The target was a bacterial serine acetyltransferase: MNVYKWYKVSRVLYEWKIPFIPGFITYLIRFIFGCYIPFSARIGKRTTLGYGGLGIVIHRRAIIGDNCIINAGVTIGGTSKKNNVPKLGDKVYVGTGAKILGPVSIGNNVVIGANAVVLKDIPDNCMVVGIPAKIVKTDINIDNYL

The starting antibody Fv, numbered sequentially along each chain, was: VH: QVQLQQSDAELVKPGASVKISCKASGYNFTSNIIHWAKQKPEQGLEWIGYIAVSDGEIKYNEKFKGKATLTADKSSSTAYMQLNSLTSEDSAVYFCKRSGKDHWGQGTTLTVSS VL: DIQMTQSPASLSVSVGETVTITCRASENIDKEIAWYQQKQGKSPQLLVYAASKLADGVPSRFSGSGSGTQYSLKINSLQSEDFGSYYCQHTVYPPKTFGGGTRLEIK

Folding the sequences together gives this model.
């Protein structure tokens, strides 16, 4: 059983307005898989949480699209009491240990390099690396990275 | 339907400046990158640079640093390229192109003559 | 910077023949190459991306191949509408340089 399925059960129960159980599943996910994947985050279909989600931390209001890969040790979080949170498009590859922080929009077909720190919006069809993340490739073919 | 409409051909004198526009429609302009290229008659294409519209990140081909200046206006969905200190070597067709898809502007012919 | 060396510079062929255009990159580009067709007075149009993937609407008589530093575009059973100029471009890191072009003319 993979961590996305555990999250999905918690999400469905939350949408059915079942009290307590979604939060308990989120707690079990942390205990069993060593990650924070809350029921309140919106995580799209066929998105993979790499290495069983190990070390992944996702903001409770984050929006993640379809067909993404979120690798181990990734943080998707907000900053400084901001209500807006990271929003990721479809087909986003997030390398191990990357940090996506604050009210930023990540486009579709994006590669975020390992340990990159993303603090600004990222356009479609590019690769970013570094601290702070900078564009290093444009017009990428996302299928080469998924 | 995606469209990149470039400004009309220009005839200018040496030493002047020109600003070529590229108006985008049919897609999310702010979430995309606009590339620029130069093509002299009977010659190949040269990549000038790009602008990431979302945050204004720009990358120039070193050959064009100081010659070209890239800007974008989110409210009008228009990218601009300004060419300074024009010489006859700047006479060419200039294209804008959206990143990630095969959508090119129609080209803007620049003629620099005395 | 990555340089793209394209050959031949021009080619005279008849309708129905098979044509191969080559590009050599100055370093490994890992199939990050695009091929464009340009008709006189028009903007370039994408034929092949990622070395071998056909763009939407491109006839199957076009094919791309190659790896590492050597790549080719092949046109089988040439049609009258295929005459024009062809360019390769690497899509790795800026500057995203083009090959010198190949003018394909009717014999």
């Amino acid at each position: 059983m993979n961590v996305y399925k555990w999250y999905k059960v918690s999400r469905v129960l939350y949408e059915w307005k079942i009290p307590f159980i979604p939060g308990f599943i989120t707690y079990l996910i942390r205990f069993i898989f060593g990650c924070y994947i809350p029921f309140s985050a919106r995580i799209g279909k066929r998105t993979t949480l790499g290495y069983g989600g190990l070390g992944i931390v996702i903001h409770r209001r984050a929006i993640i699209g379809d067909n993404c890969i979120i690798n181990a040790g990734v943080t998707i979080g907000g900053t400084s009491k901001k209500n807006n949170v990271p929003k990721l498009g479809d087909k986003v590859y997030v390398g191990t240990g990357a940090k996506i922080l604050g009210p930023v929009s990540i486009g579709n077909n994006v590669v975020i390099g390992a340990n990159a720190v993303v603090l600004k919006d990222i356009p479609d069809n590019c690769m970013v690396v570094g601290i702070p993340a900078k564009i290093v490739k444009t017009d990428i073919n996302i299928d080469n990275y998924l | 339907q995606v469209q990149l409409q470039q400004s009309d051909a220009e005839l200018v004198k040496p030493g002047a400046s020109v600003k070529i526009s590229c108006k985008a429609s049919g897609y999310n302009f702010t979430s995309n990158i606009i590339h620029w290229a130069k093509q002299k008659p009977e010659q190949g294409l040269e990549w000038i640079g790009y602008i990431a519209v979302s945050d204004g990140e720009i990358k120039y081909n070193e050959k064009f640093k100081g010659k070209a200046t890239l800007t974008a206006d989110k409210s009008s969905s228009t990218a601009y390229m300004q060419l300074n200190s024009l010489t006859s070597e700047d006479s060419a067709v200039y294209f804008c192109k959206r990143s990630g898809k095969d959508h090119w502007g129609q080209g803007t012919t620049l003629t620099v003559s005395s | 910077d990555i340089q793209m060396t394209q050959s031949p510079a021009s080619l005279s062929v008849s309708v129905g023949e098979t044509v191969t255009i080559t590009c050599r990159a100055s370093e490994n580009i890992d199939k990050e190459i695009a091929w464009y067709q340009q008709k006189q007075g028009k903007s370039p149009q994408l034929l092949v991306y990622a070395a071998s993937k056909l763009a939407d609407g491109v006839p199957s008589r076009f094919s791309g191949s190659g790896s590492g530093t050597q790549y080719s575009l092949k046109i089988n059973s040439l049609q009258s509408e295929d005459f024009g100029s062809y360019y390769c471009q690497h899509t790795v890191y800026p500057p995203k340089t083009f090959g010198g072009g190949t003018r394909l003319e009717i014999k």

All structures and changes in binding described here came from prediction, not measurement.

## Round 1: light-chain E32D

Light-chain E32, in CDR-L1, formed a salt bridge with target K137. Shortening it to aspartate was computed to be favorable, and the replacement was kept. D32 lost the bridge and only grazed target N144, so the contacts did not explain the gain.

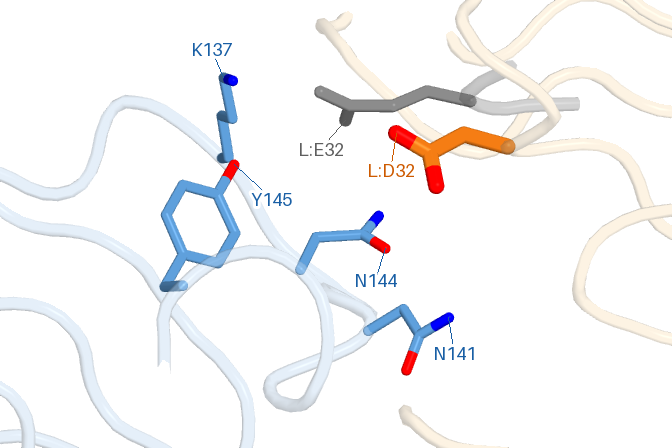
Light-chain E32D near target K137 and N144, with the old side chain gray, the new one orange and target residues blue. These views use one predicted model apiece and draw its polar contacts as dashes; the text follows the consensus of the predictions, so the two can differ.

## Round 2: heavy-chain I33S, light-chain P94V

Heavy-chain I33 (CDR-H1) rested against target P123 and T138, while light-chain P94 (CDR-L3) brushed target V136. The predicted effect of replacing both was strongly negative, and the pair was dropped. No reliable binding pose emerged. Losing the isoleucine's nonpolar surface was a plausible cause, though neither replacement was tested alone.

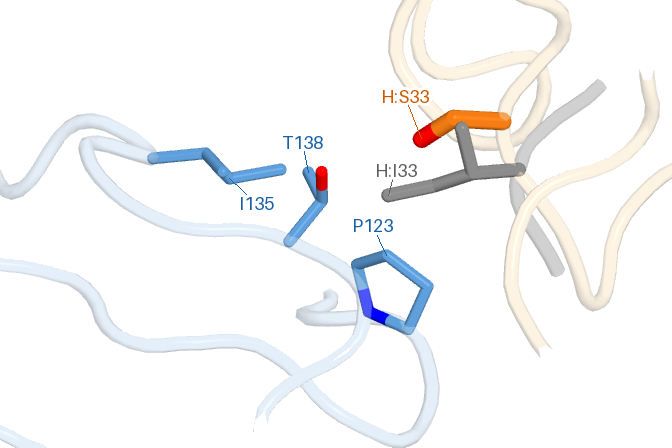
Heavy-chain I33S with target P123, I135 and T138.

## Round 3: heavy-chain S54H/S99K

Heavy-chain S54 (CDR-H2) hydrogen-bonded to the backbone of target D121, and heavy-chain S99 (CDR-H3) to target D139. Together the replacements were predicted to diminish binding greatly and were discarded. The complex could not be modelled with confidence. Lysine complements aspartate in charge, but either new side chain may have been too large for a serine's place.

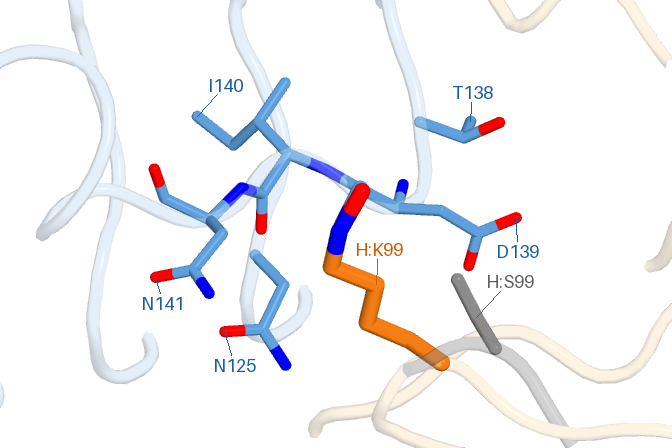
Heavy-chain S99K with target T138, D139 and I140.

## Round 4: heavy-chain S99P

Heavy-chain S99, a hydrogen-bond partner of target D139, was next replaced alone. Proline was computed to be highly unfavorable, so serine stayed. The variant had no dependable pose. Proline lacks both the hydroxyl and the backbone NH, and it probably removed the bond, distorted the short CDR-H3, or both.

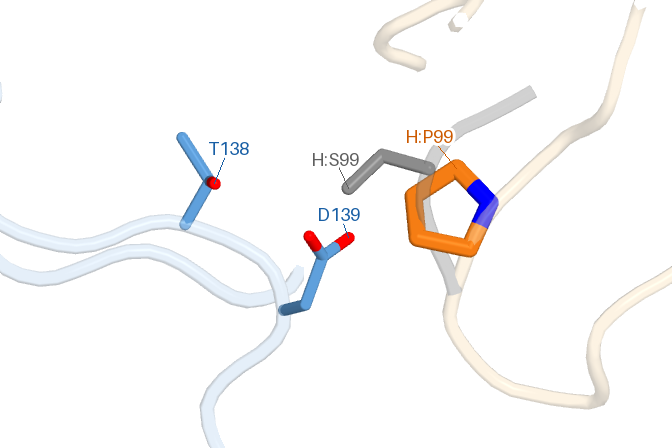
Heavy-chain S99P beside target T138 and D139.

## Round 5: heavy-chain E57D

In CDR-H2, heavy-chain E57 lay against target I135 and hydrogen-bonded to its backbone. The predicted effect of aspartate was neutral, and E57 was retained. The shorter side chain scarcely reached target I135, suggesting that these contacts contributed little overall.

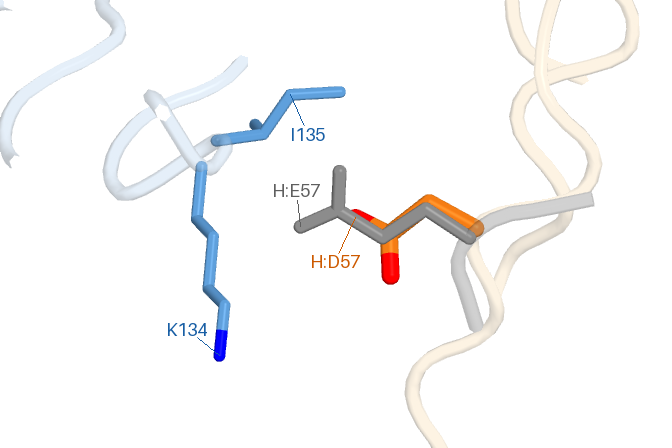
Heavy-chain E57D beside target K134 and I135.

## Round 6: heavy-chain S31R/S54P

Heavy-chain S31 (CDR-H1) shared a backbone-to-backbone hydrogen bond with target D124, and heavy-chain S54 bonded to the backbone of target D121. The double replacement was predicted to boost binding, giving a new best design so far.

R31 preserved the backbone bond and added a salt bridge to target D124. P54 traded its predecessor's hydrogen bond for packing against target D121 and P123. The charge pair, the fit of the rigid proline ring, or both could have accounted for the gain.

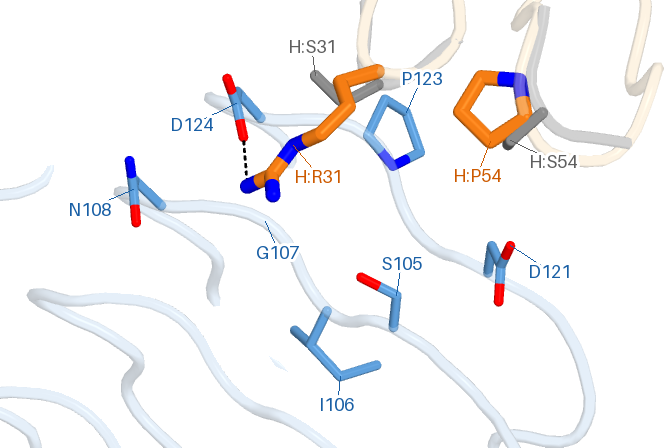
Heavy-chain S31R/S54P with target D121, P123 and D124.

## Round 7: heavy-chain R31G/S99K

Heavy-chain R31 now held target D124 through both backbone and side chain, and heavy-chain S99 still bonded to target D139. Against the best design so far, the predicted effect of replacing them was sharply negative, and neither change was kept. No trustworthy pose was found. Glycine could not form the salt bridge, but S99K, shared with round 3, was also suspect.

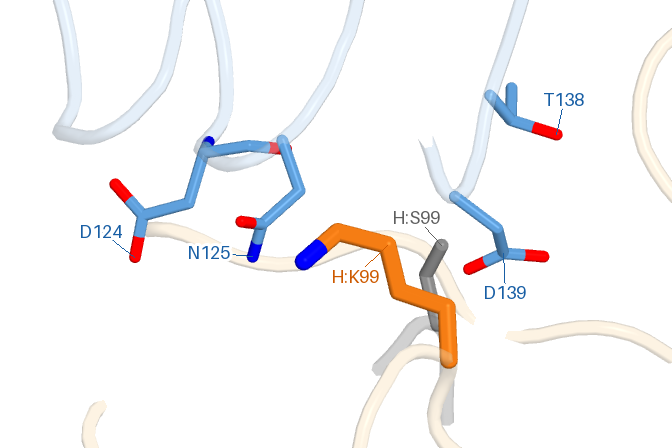
Heavy-chain S99K with target D124, N125, T138 and D139.

## Round 8: heavy-chain R31E/S99A

The same partners of target D124 and D139 became glutamate and alanine. This combination was computed to be very unfavorable and was set aside. The pose was uncertain, but glutamate would be expected to repel target D124, and alanine has no hydroxyl to offer target D139. Their separate costs remained unknown.

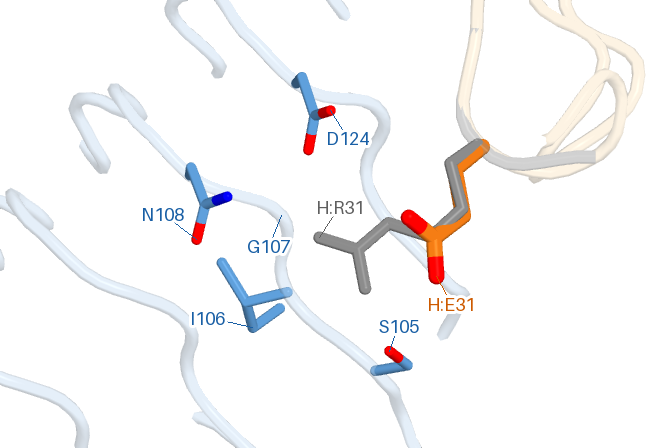
Heavy-chain R31E, laid onto the earlier design's pose, near target N108 and D124.

## Round 9: heavy-chain P54L

The ring of heavy-chain P54 sat against target D121 and P123. Leucine was predicted to diminish binding severely, so proline remained. L54 touched both residues and also target I122, but the bond from heavy-chain S99 to target D139 disappeared. A bulkier side chain on a less constrained loop may have shifted the antibody's seating, outweighing the added local contact.

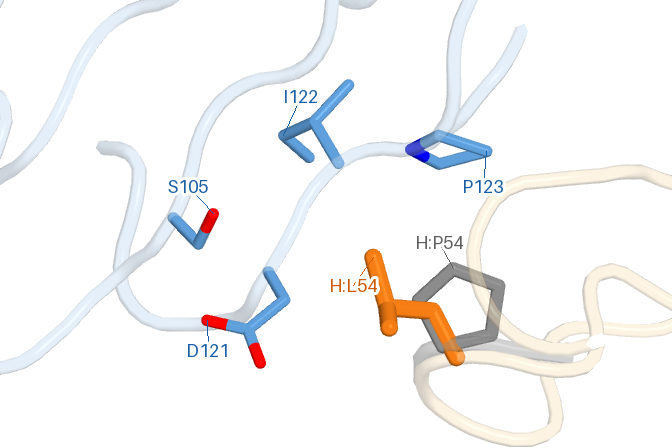
Heavy-chain P54L with target D121, I122 and P123.

## Round 10: heavy-chain D55N, light-chain P94F

Heavy-chain D55 (CDR-H2) leaned on target K120, and light-chain P94 made only glancing contact with target V136. The predicted effect was positive, and both replacements entered the best design so far.

N55 stayed against target K120 and hydrogen-bonded to the backbone of target D121, plausibly because an amide can donate a hydrogen bond where a carboxylate cannot. F94 laid its larger side chain against target K137 and T138. Heavy-chain R31 also gained packing with target D124, although light-chain V92 and Y93 lost hydrogen bonds and V92 lost contact with target I140. Either replacement could have driven the improvement.

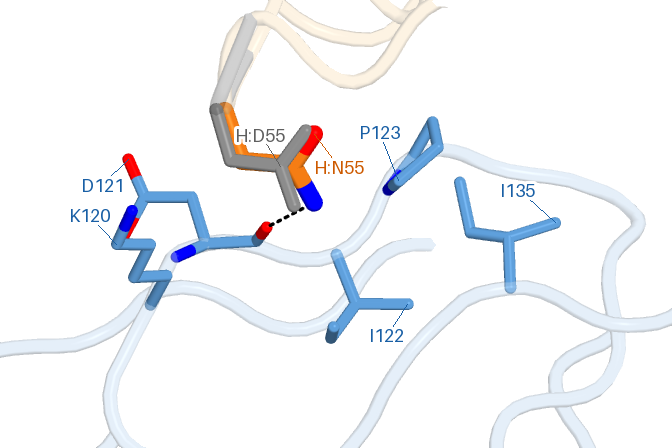
Heavy-chain D55N with target K120 and D121.

## Round 11: heavy-chain Y50H/N55H

Heavy-chain Y50 (CDR-H2) pressed against target T138, while heavy-chain N55 engaged target K120 and D121. Histidine at both positions was computed to be unfavorable and was not adopted. H55 reproduced the asparagine's contacts, but H50 hardly met target T138. Heavy-chain R31 lost its packing with target D124, and light-chain V92 regained target I140. The smaller ring at position 50 was a likely, though unproven, cause.

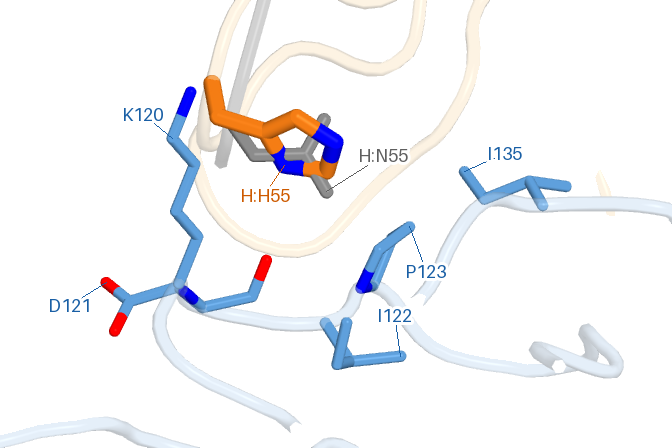
Heavy-chain N55H with target K120 and D121.

## Round 12: heavy-chain I33V, light-chain T91R

Heavy-chain I33 contacted target P123 and T138, whereas light-chain T91 (CDR-L3) only skimmed target T138 and D139. Predicted binding was essentially unchanged by the pair, which was not carried forward. V33 kept the isoleucine's contacts, and R91 lay against target D139 without a salt bridge. Light-chain K96 gained a bond to the backbone of target T138, while light-chain V92 and F94 lost some packing. A smaller branched residue thus seemed tolerable at position 33, unless gains and losses had cancelled.

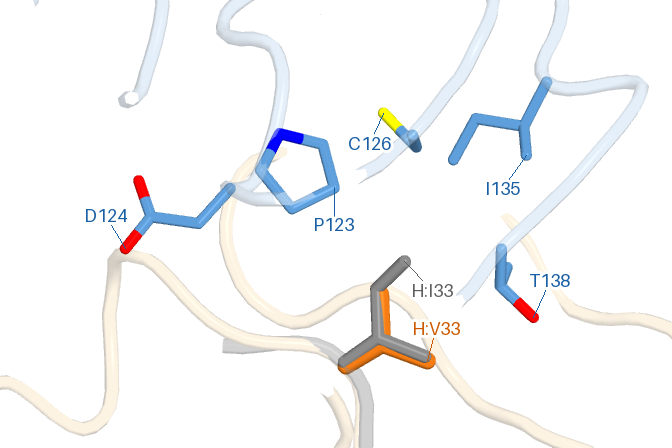
Heavy-chain I33V with target P123 and T138.

## Round 13: light-chain K31G/K96E

Light-chain K31 (CDR-L1) had no persistent partner; light-chain K96 (CDR-L3) hydrogen-bonded to target T138 and formed a salt bridge with target D139. The replacements were computed to be about neutral, and both lysines stayed.

G31 remained unengaged, and E96 kept only the bond to target T138. Heavy-chain H35 (CDR-H1) and S99 lost their bonds to target D139, and heavy-chain Y50 lost its packing. However, H35 now engaged target T138, and light-chain D32 formed a salt bridge with target K137. This rearrangement may have offset the charge reversal.

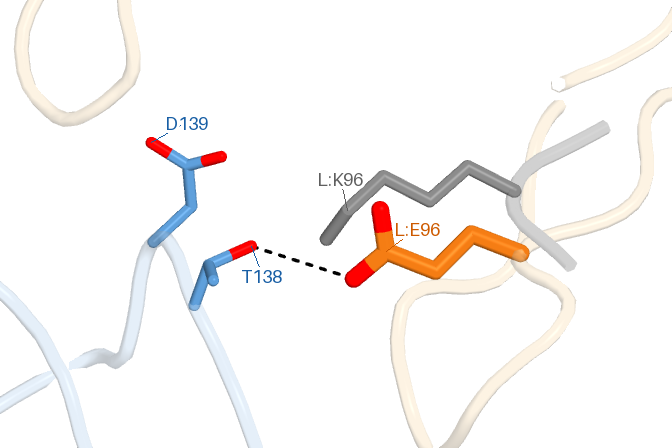
Light-chain K96E beside target T138 and D139.

## Round 14: heavy-chain H35R/E57T

Heavy-chain H35 hydrogen-bonded to target D139, and heavy-chain E57 lay along target K134 and I135, bonding to the latter's backbone. A large negative effect was predicted, and the variant was rejected.

R35 bonded to target T138 and formed a salt bridge with target D139, but T57 made no lasting contact. Light-chain F94 lost its packing, and light-chain A50 parted from target N141. Since shortening E57 had mattered little in round 5, the long arginine may have pushed the light chain off the target, although threonine could not be cleared.

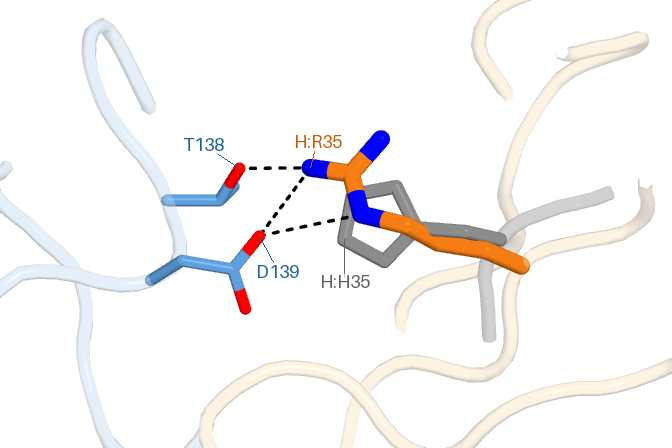
Heavy-chain H35R beside target T138 and D139.

## Round 15: heavy-chain I33S/N55D

Heavy-chain I33 supported target P123 and T138, and heavy-chain N55 touched target K120 and bonded to the backbone of target D121. These replacements were predicted to diminish binding and were not kept.

S33 only brushed target P123, and D55 retained its packing but lost the hydrogen bond. Heavy-chain A52 and K59 and light-chain V92 gained contacts, while light-chain F94 left target K137 and light-chain K96 lost its salt bridge. Poorer nonpolar packing and the missing amide may both have contributed, consistent with rounds 2 and 10.

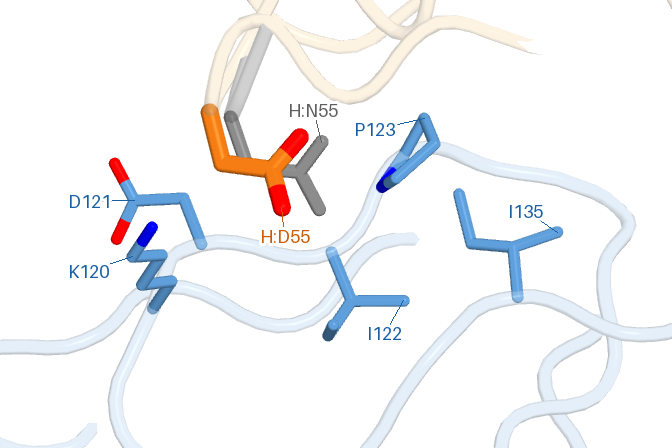
Heavy-chain N55D with target K120 and D121.

## The resulting design

The best design overall came from round 10 and carried heavy-chain S31R/S54P/D55N and light-chain E32D/P94F. Together these were predicted to boost binding greatly over the start, with a confidently modelled interface.

Its sequence was: VH: QVQLQQSDAELVKPGASVKISCKASGYNFTRNIIHWAKQKPEQGLEWIGYIAVPNGEIKYNEKFKGKATLTADKSSSTAYMQLNSLTSEDSAVYFCKRSGKDHWGQGTTLTVSS VL: DIQMTQSPASLSVSVGETVTITCRASENIDKDIAWYQQKQGKSPQLLVYAASKLADGVPSRFSGSGSGTQYSLKINSLQSEDFGSYYCQHTVYFPKTFGGGTRLEIK

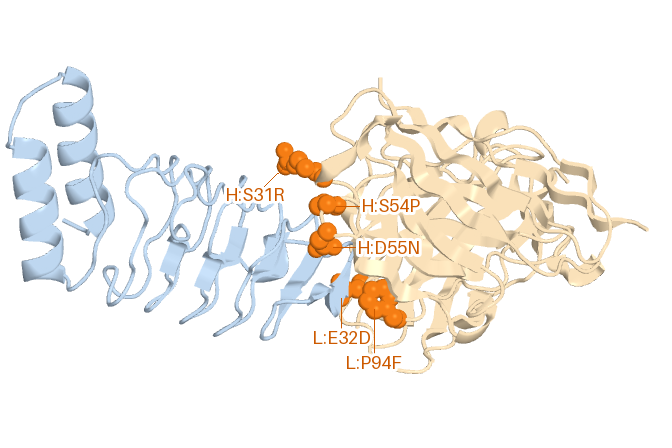
The final complex, with the target pale blue, the antibody pale orange and side chains that differ from the start as orange spheres.

## What the predictions favored

The interface centred on two target stretches. Along target K120 to D124, the predictions favored a positive side chain at heavy-chain 31, a compact proline at heavy-chain 54 and a neutral hydrogen-bond donor at heavy-chain 55, though only the proline was tested by a single replacement. A branched nonpolar residue at heavy-chain 33 spanned target P123 and T138.

Along target K137 to D139, the favored design packed with large aromatic residues at heavy-chain 50 and light-chain 94. It held target D139 through heavy-chain H35, S99 and the G100 backbone, together with light-chain K96, whose charge appeared negotiable. Aspartate was preferred to glutamate at light-chain 32, while either served at heavy-chain 57.

Every variant that replaced heavy-chain S99 fared far worse in prediction, as did leucine at heavy-chain 54. Paired replacements also argued against heavy-chain I33S, Y50H and H35R, and against giving up R31. Added local contacts were no guarantee of better predicted binding when others were lost across the interface.